# Nanobody mutations against a putative endonuclease from Myxococcota

The target is a putative endonuclease from Myxococcota: MPERRYTVYLLRCADGSLYAGITDDLARRLATHNAGKGAKYTRARLPVEVAWKRGQQLPRHARQLEYALKALRRADKERLVAGDLALWRRLRRLAVTPL

The starting nanobody, numbered sequentially along its chain: EVQLVESGGGLVQAGGSLRLSCAASGFTVRYWPMGWYRQAPGKQRVVVASIKDTGTTYYSNSVKGRFTISRDNAKNTVYLQMNSLKPEDTAVYYCAKLVVVGGLDSNEYLNYWGQGTQVTVSS

In silico complex, binder last:
Amino acid sequence: MPERRYTVYLLRCADGSLYAGITDDLARRLATHNAGKGAKYTRARLPVEVAWKRGQQLPRHARQLEYALKALRRADKERLVAGDLALWRRLRRLAVTPL
Amino acid sequence: EVQLVESGGGLVQAGGSLRLSCAASGFTVRYWPMGWYRQAPGKQRVVVASIKDTGTTYYSNSVKGRFTISRDNAKNTVYLQMNSLKPEDTAVYYCAKLVVVGGLDSNEYLNYWGQGTQVTVSS
Repeated sequence: MPERRYTVYLLRCADGSLYAGITDDLARRLATHNAGKGAKYTRARLPVEVAWKRGQQLPRHARQLEYALKALRRADKERLVAGDLALWRRLRRLAVTPL
Repeated sequence: EVQLVESGGGLVQAGGSLRLSCAASGFTVRYWPMGWYRQAPGKQRVVVASIKDTGTTYYSNSVKGRFTISRDNAKNTVYLQMNSLKPEDTAVYYCAKLVVVGGLDSNEYLNYWGQGTQVTVSS
């Protein structure tokens, strides 16, 4: 079977905060969050909407990118949402580099 | 539901000024990069100006020095002040909410659009 591809994403929550996740079906995942059946963090901060995404990630890269996104300071997540390519390229390089 | 409602267009003589407004609902403009685009008949919609959540602005070369994008977070509204208007500025102007979607090395945007407002500049 071909390896499944993932989208890494940031959701804008109702309180202005940003929530990081990965999924193989973003439309379904977003609907799950907004139905109150997602993570505890987002259930308390509905509605949510996609602020930023990068698709076509291999599973192991998606997991590393999710970890890296969750570790970012709020200001750096905002830089990604604003389209900072240099920051994105740095994160991707760290996540896909062996070891 | 995301909604963007543009207003302020109209007919104006060359050299004149107009201020376009974009009232947003269903999201908070403070947190989102926003843009103004325009589309002349038979042409593609092209960027005119954008403003990041940080306040940083960007202008196309054809409008630099004449147009100013701004926002009022309390009114959830984005503006485009257009001065020294020229006949080539004639177009439908669209407000956009910008969402970064992209691949490995580039940004692309999934824009949410308003209905547009017509600006006609007569000579």

Nothing here has been measured: every structure and every effect on binding is a model's prediction.

## Leu104Asp

With Leu104Asp in place, the target is predicted to be engaged better than by the starting design. Leu104, in the binder's CDR3 loop, rests against target Arg92 and makes backbone hydrogen bonds to it and to Trp88. Aspartate trades these for a salt bridge with Arg92, suggesting that a negative charge suits this basic patch. Binder Pro33 also gains contact with target Val81. The mutation is carried forward.

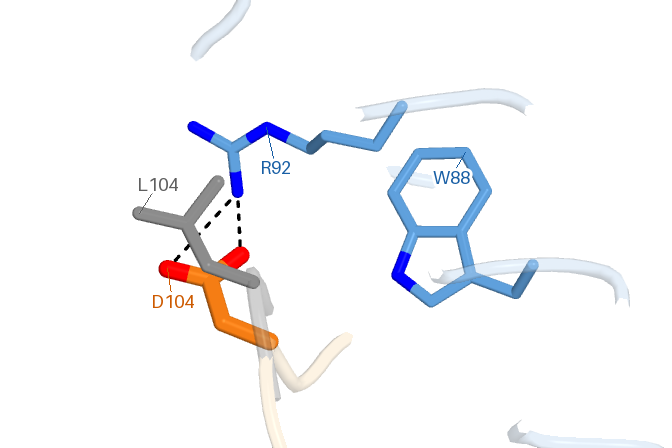
Leu104Asp beside target Trp88 and Arg92, with the old side chain gray, the new one orange and target residues blue. These views use one predicted model apiece and draw its polar contacts as dashes; the text counts only contacts that most of the models share.

## Asp105Gly + Tyr109Phe

The binder is modified through Asp105Gly + Tyr109Phe, and its predicted affinity falls sharply. In CDR3, Asp105 forms a salt bridge with target Arg89, while Tyr109 only grazes target Ala82 and Gly83. The candidate cannot be placed reliably on the target. Losing the charge and loosening the loop with glycine is a plausible cause, though neither mutation is tested alone.

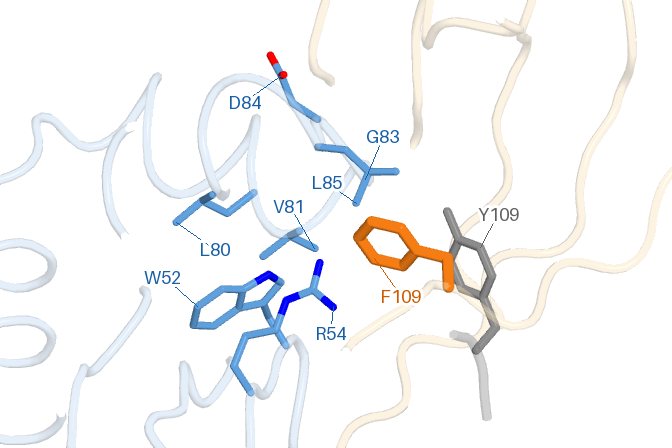
Tyr109Phe with target residues including Arg54, Val81 and Gly83.

## Val99Ile

As a result of Val99Ile, predicted affinity decreases. In the best design so far, Val99 of CDR3 touches Ala51 on a target strand. The larger isoleucine also reaches Val50, and binder residues 100, 101 and 104 gain contacts with target Gly83, Arg54 and Gln57, respectively. These added contacts do not explain the decline, and the candidate is set aside.

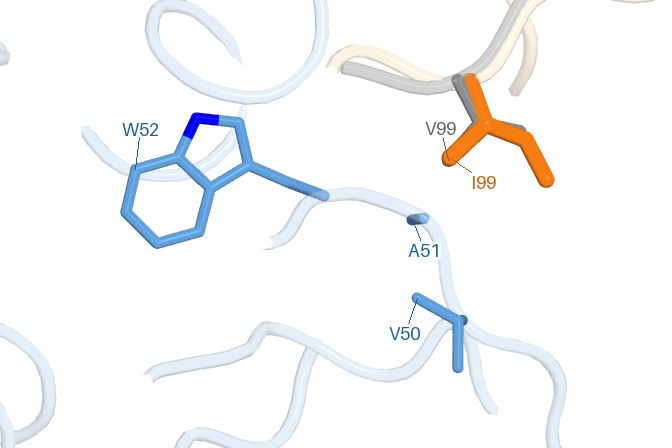
Val99Ile beside target Val50, Ala51 and Trp52.

## Phe27Lys

According to the prediction, the Phe27Lys variant binds far worse than the best design so far. Phe27, in CDR1, hardly meets target Glu49, yet the lysine variant has no dependable binding position. Phenylalanine here often supports the fold of CDR1, so a charged replacement may disturb the loop itself.

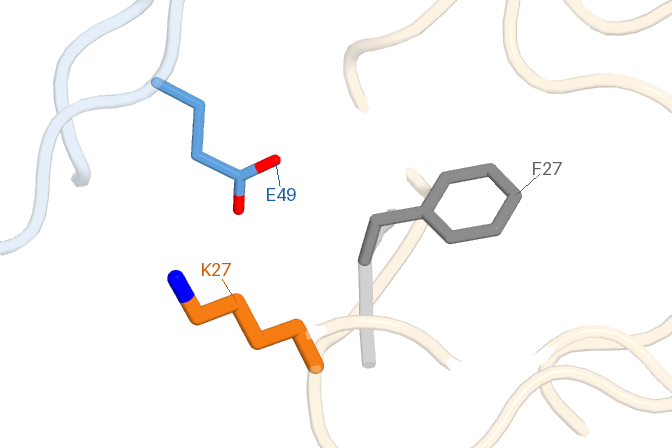
Phe27Lys near target Glu49.

## Trp32Tyr + Ser106Pro

Relative to the best design so far, Trp32Tyr + Ser106Pro makes the modelled interaction much weaker. Trp32 in CDR1 lies against target Arg12, Glu49, Val50 and Ala51, and Ser106 in CDR3 makes a backbone hydrogen bond to target Arg54. The new contacts are uncertain. Tyrosine covers less surface and proline restricts the backbone, so either could be responsible.

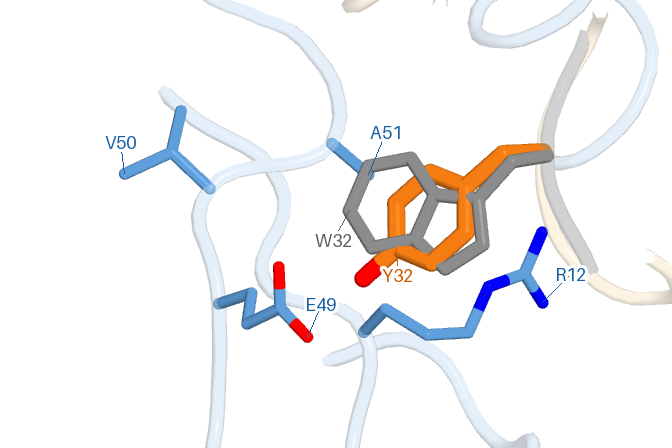
Trp32Tyr overlaid on the earlier design's pose, with target Arg12, Glu49, Val50 and Ala51.

## Asp53Glu + Val99Leu

The forecast for Asp53Glu + Val99Leu on this target: probable impairment, and a large one. Asp53 in CDR2 forms a salt bridge with target Arg12, touches Val81 and hydrogen-bonds to the backbone of Ala82. Binder Val99 contacts target Ala51. No convincing complex emerges for the pair. Both mutations preserve chemical character, which suggests that length or branching matters at one or both sites.

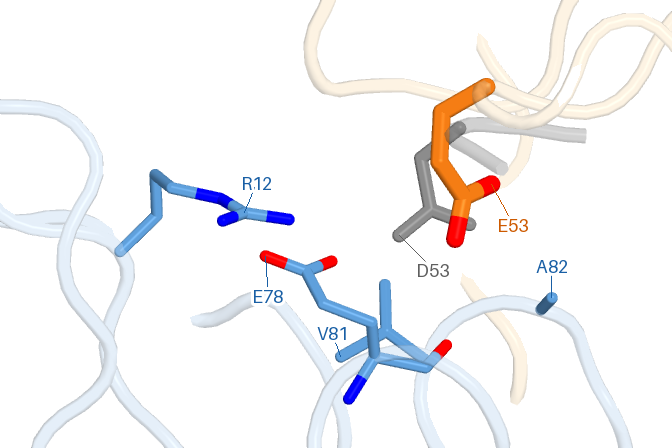
Asp53Glu among target Arg12, Glu78, Val81 and Ala82.

## Asp53Val

With Asp53Val in place, the binder is expected to engage the target less well than the best design so far does. Valine removes a negative charge close to target Glu78, but only brushes that residue and Arg12, giving up the salt bridge and the Ala82 hydrogen bond. Elsewhere, binder Asp104 settles against target Arg92, while binder Asp105 loses its salt bridge to Arg89. The polar contacts of Asp53 appear to outweigh any repulsion.

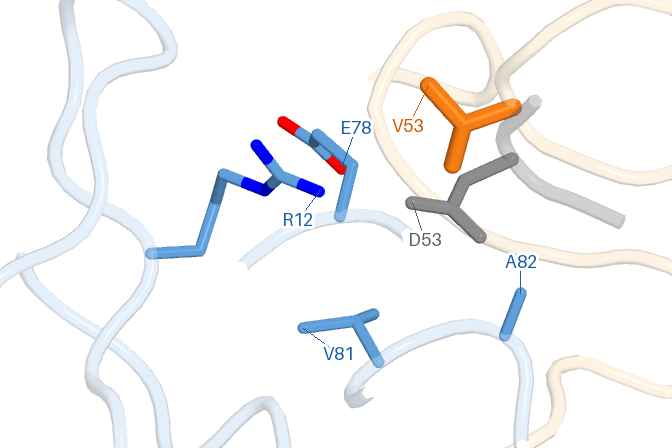
Asp53Val with target Arg12, Glu78, Val81 and Ala82.

## Phe27Ile + Val100Asp

When the binder takes on Phe27Ile + Val100Asp, its computed affinity falls steeply. Binder Phe27 is peripheral to the interface, but Val100 in CDR3 leans on target Trp52 and pairs backbone to backbone with Lys53. The candidate has no trustworthy placement. Burying a charge against tryptophan would probably be costly, although the CDR1 mutation may contribute too.

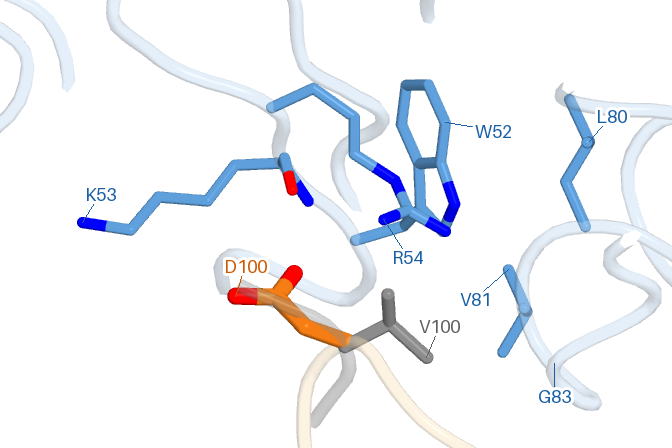
Val100Asp laid onto the earlier design's pose, near target Trp52, Lys53, Leu80 and Val81.

## Val99Ile + Asn111His

As a result of Val99Ile + Asn111His, predicted affinity increases greatly. Ile99 touches target Ala51 just as valine does, and position 111, also in CDR3, has no lasting target contact as either asparagine or histidine. Binder Asp104 gains packing against target Arg92, but the contacts hardly explain so large a change.

Val99Ile alone is unfavorable on the same background, so His111 makes the difference, at least alongside Ile99. It may act by shaping the loop; whether it would help alone is unknown. Both mutations join Leu104Asp in the best design so far.

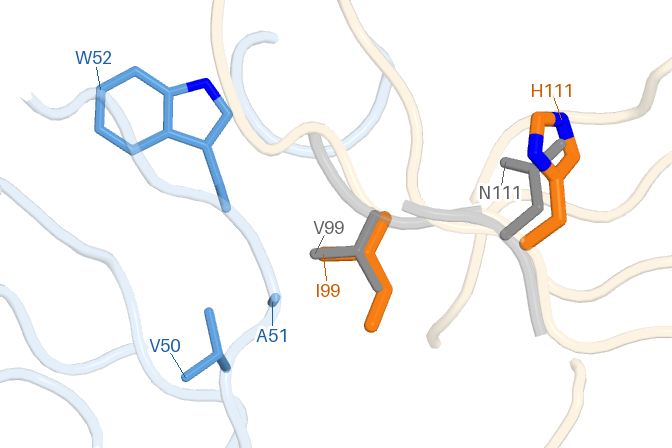
Val99Ile + Asn111His with target Val50, Ala51 and Trp52.

## Tyr31Arg + Val100Leu

The prediction has the Tyr31Arg + Val100Leu variant binding much worse than the best design so far. Tyr31 in CDR1 sits against target Arg12 and Gly16, and binder Val100 against target Trp52. Where the candidate would sit is unclear. Arginine could be repelled by Arg12, and leucine may fit the paired backbones less well than valine, whose branching near the main chain favors extended strands.

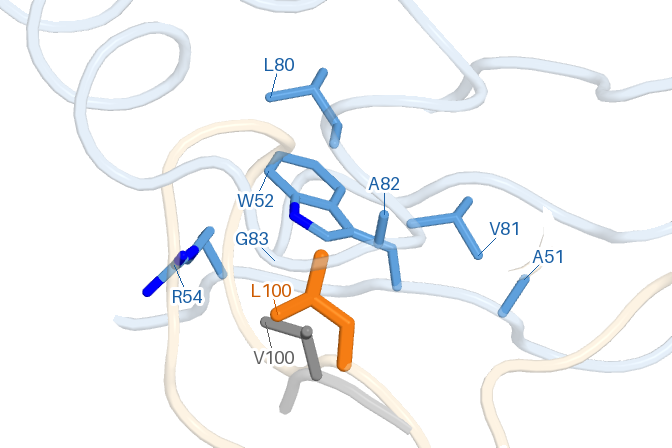
Val100Leu superimposed on the earlier design's pose, near target Ala51, Trp52, Leu80 and Val81.

## Gly102Leu + Gly103Lys

Compared with the best design so far, Gly102Leu + Gly103Lys makes the predicted interaction far weaker. Both CDR3 glycines make backbone hydrogen bonds to target Arg54, and Gly102 also pairs with the backbone of target Lys53. No reliable arrangement is found once they are replaced. Side chains may crowd this close approach or prevent a bend that glycine allows, and lysine brings positive charge to an already basic surface.

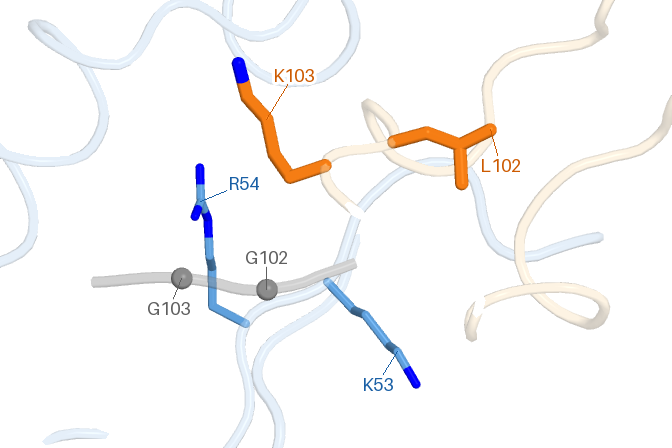
Gly102Leu + Gly103Lys laid onto the earlier design's pose, beside target Lys53 and Arg54.

## Tyr31Ile

The computed verdict on Tyr31Ile: probable severe impairment. Binder Tyr31 combines a backbone hydrogen bond to target Arg12 with packing against Arg12 and Gly16, whereas the isoleucine variant yields no credible complex. A flat aromatic ring can lie along an arginine and close to a glycine, a fit that a branched aliphatic side chain probably cannot reproduce.

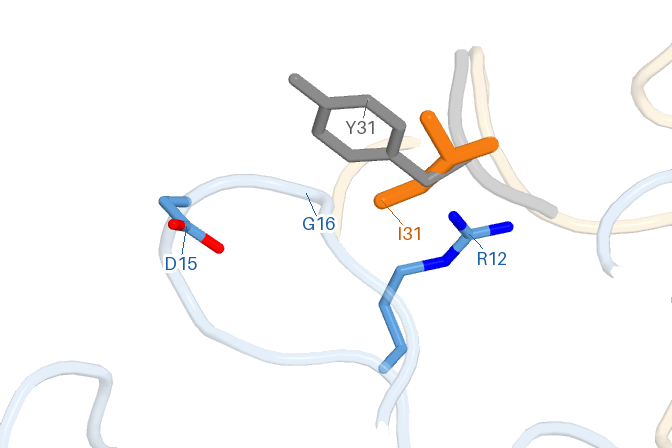
Tyr31Ile near target Arg12, Asp15 and Gly16.

## Trp32Leu

With Trp32Leu in place, modelled engagement of the target is far poorer than for the best design so far. The binder's tryptophan spans target Arg12 and the strand from Glu49 to Ala51; with leucine, the binding position is unresolved. Hydrophobicity alone seems insufficient where a broad ring system covers neighboring parts of the target.

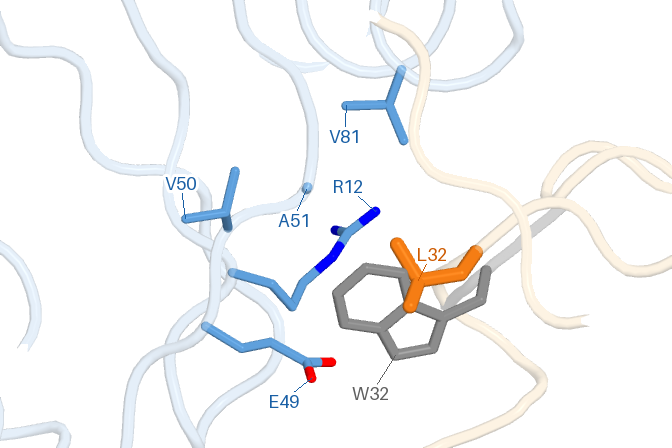
Trp32Leu with target Arg12, Glu49, Val50, Ala51 and Val81.

## Val101Leu

The binder is altered through Val101Leu, and its expected affinity drops a long way. Val101 contacts target Lys53 and lies between the CDR3 residues that pair with that lysine's backbone. The leucine variant cannot be positioned with confidence. Its longer reach or weaker preference for an extended backbone may upset this pairing.

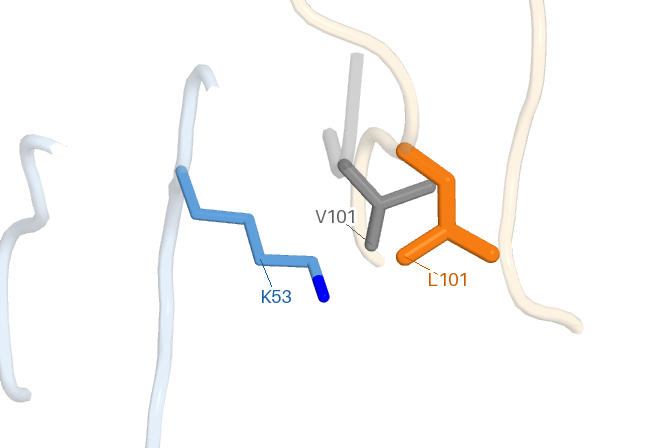
Val101Leu overlaid on the earlier design's pose, beside target Lys53.

## Trp32Ile + Ile99Met

As a result of Trp32Ile + Ile99Met, computed affinity decreases sharply. Binder Trp32 and Ile99 converge on target Ala51 from CDR1 and CDR3, and no dependable contacts can be assigned to their replacements. Loss of the ring would fit the other results at position 32, but the flexible methionine may share the blame.

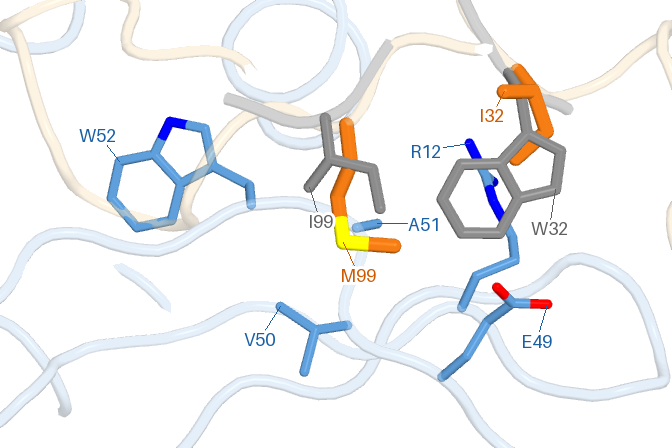
Trp32Ile + Ile99Met laid onto the earlier design's pose, with target Arg12 and Glu49 through Trp52.

## Val100Ala

According to the prediction, the Val100Ala variant binds far less well than the best design so far. Alanine could in principle keep the backbone hydrogen bond with target Lys53, yet no convincing complex results. Trimming valine probably removes packing against target Trp52 that helps hold this stretch of CDR3 in place.

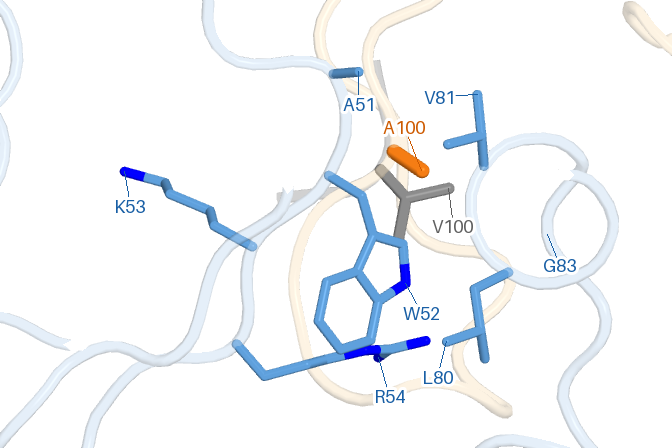
Val100Ala superimposed on the earlier design's pose, near target Trp52, Lys53, Leu80 and Val81.

## Trp32Glu

Relative to the best design so far, Trp32Glu makes the predicted interaction much weaker. The candidate has no clear placement on the target. Glutamate might pair with target Arg12, but it would also approach the like-charged Glu49 and give up tryptophan's cover of Val50 and Ala51. Since leucine also fares badly, the missing ring is the likeliest common cause.

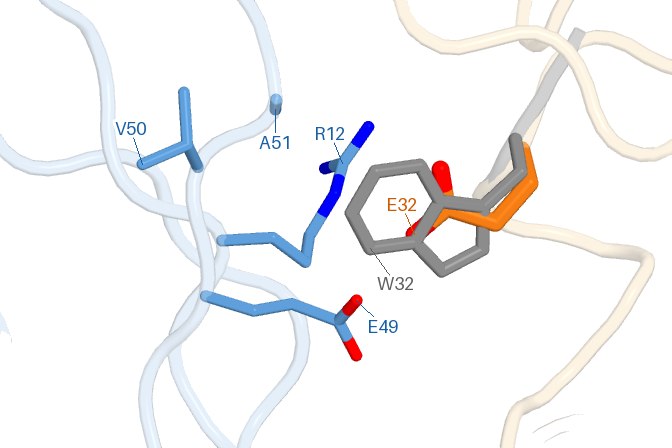
Trp32Glu overlaid on the earlier design's pose, with target Arg12, Glu49, Val50 and Ala51.

## Lys52Trp

The prediction for Lys52Trp on this target: probable heavy impairment. Lys52, in the binder's CDR2, rests against Ala82 on a target helix and forms no salt bridge with the target. With tryptophan there, the modelled complex is unreliable. A rigid, bulky ring may not fit where a slender, flexible chain does.

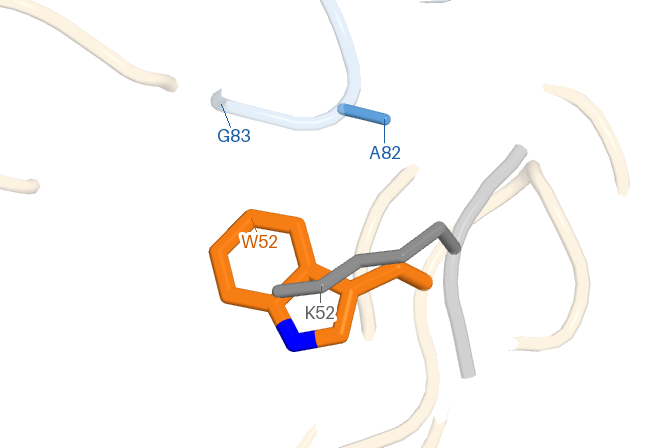
Lys52Trp beside target Ala82 and Gly83.

## What this target wants from a binder

The best design overall carries Leu104Asp + Val99Ile + Asn111His: EVQLVESGGGLVQAGGSLRLSCAASGFTVRYWPMGWYRQAPGKQRVVVASIKDTGTTYYSNSVKGRFTISRDNAKNTVYLQMNSLKPEDTAVYYCAKLIVVGGDDSNEYLHYWGQGTQVTVSS

It is predicted to bind far better than the starting nanobody, with moderate confidence in the modelled interface.

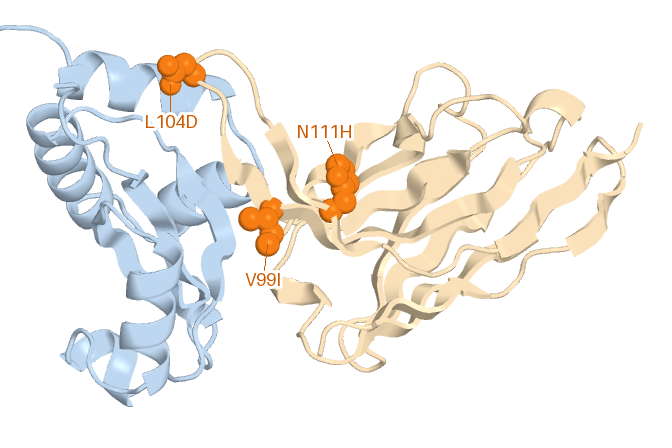
The whole final complex, with the target pale blue, the binder pale orange and the side chains that differ from the start as orange spheres.

The predictions favor a CDR3 that follows the target strand from Ala51 to Arg54. That means valines at binder positions 100 and 101 and glycines at 102 and 103, combining compact packing with backbone hydrogen bonds. Binder Ser106 and Asn107 add hydrogen bonds to target Arg54. Ile99 is favored together with His111, but not alone.

They also favor complementary charges: binder Asp104 and Asp105 by the target helix bearing Arg89 and Arg92, binder Lys97 against target Glu49, and binder Asp53 against target Arg12. In the final model, Asp105 holds the salt bridge to Arg92 while Asp104 packs against that arginine, so the loop's acidity may matter more than any fixed pairing. In CDR1, the preferred side chains are the aromatic Tyr31 and Trp32, both lying against target Arg12.

The changes to avoid, on these predictions, are replacing those rings, resizing the valines at 100 and 101, making position 53 hydrophobic, and putting tryptophan at 52 or lysine at 27. Replacing Asp105 or the glycines at 102 and 103 also looks risky, though that evidence comes only from paired mutations.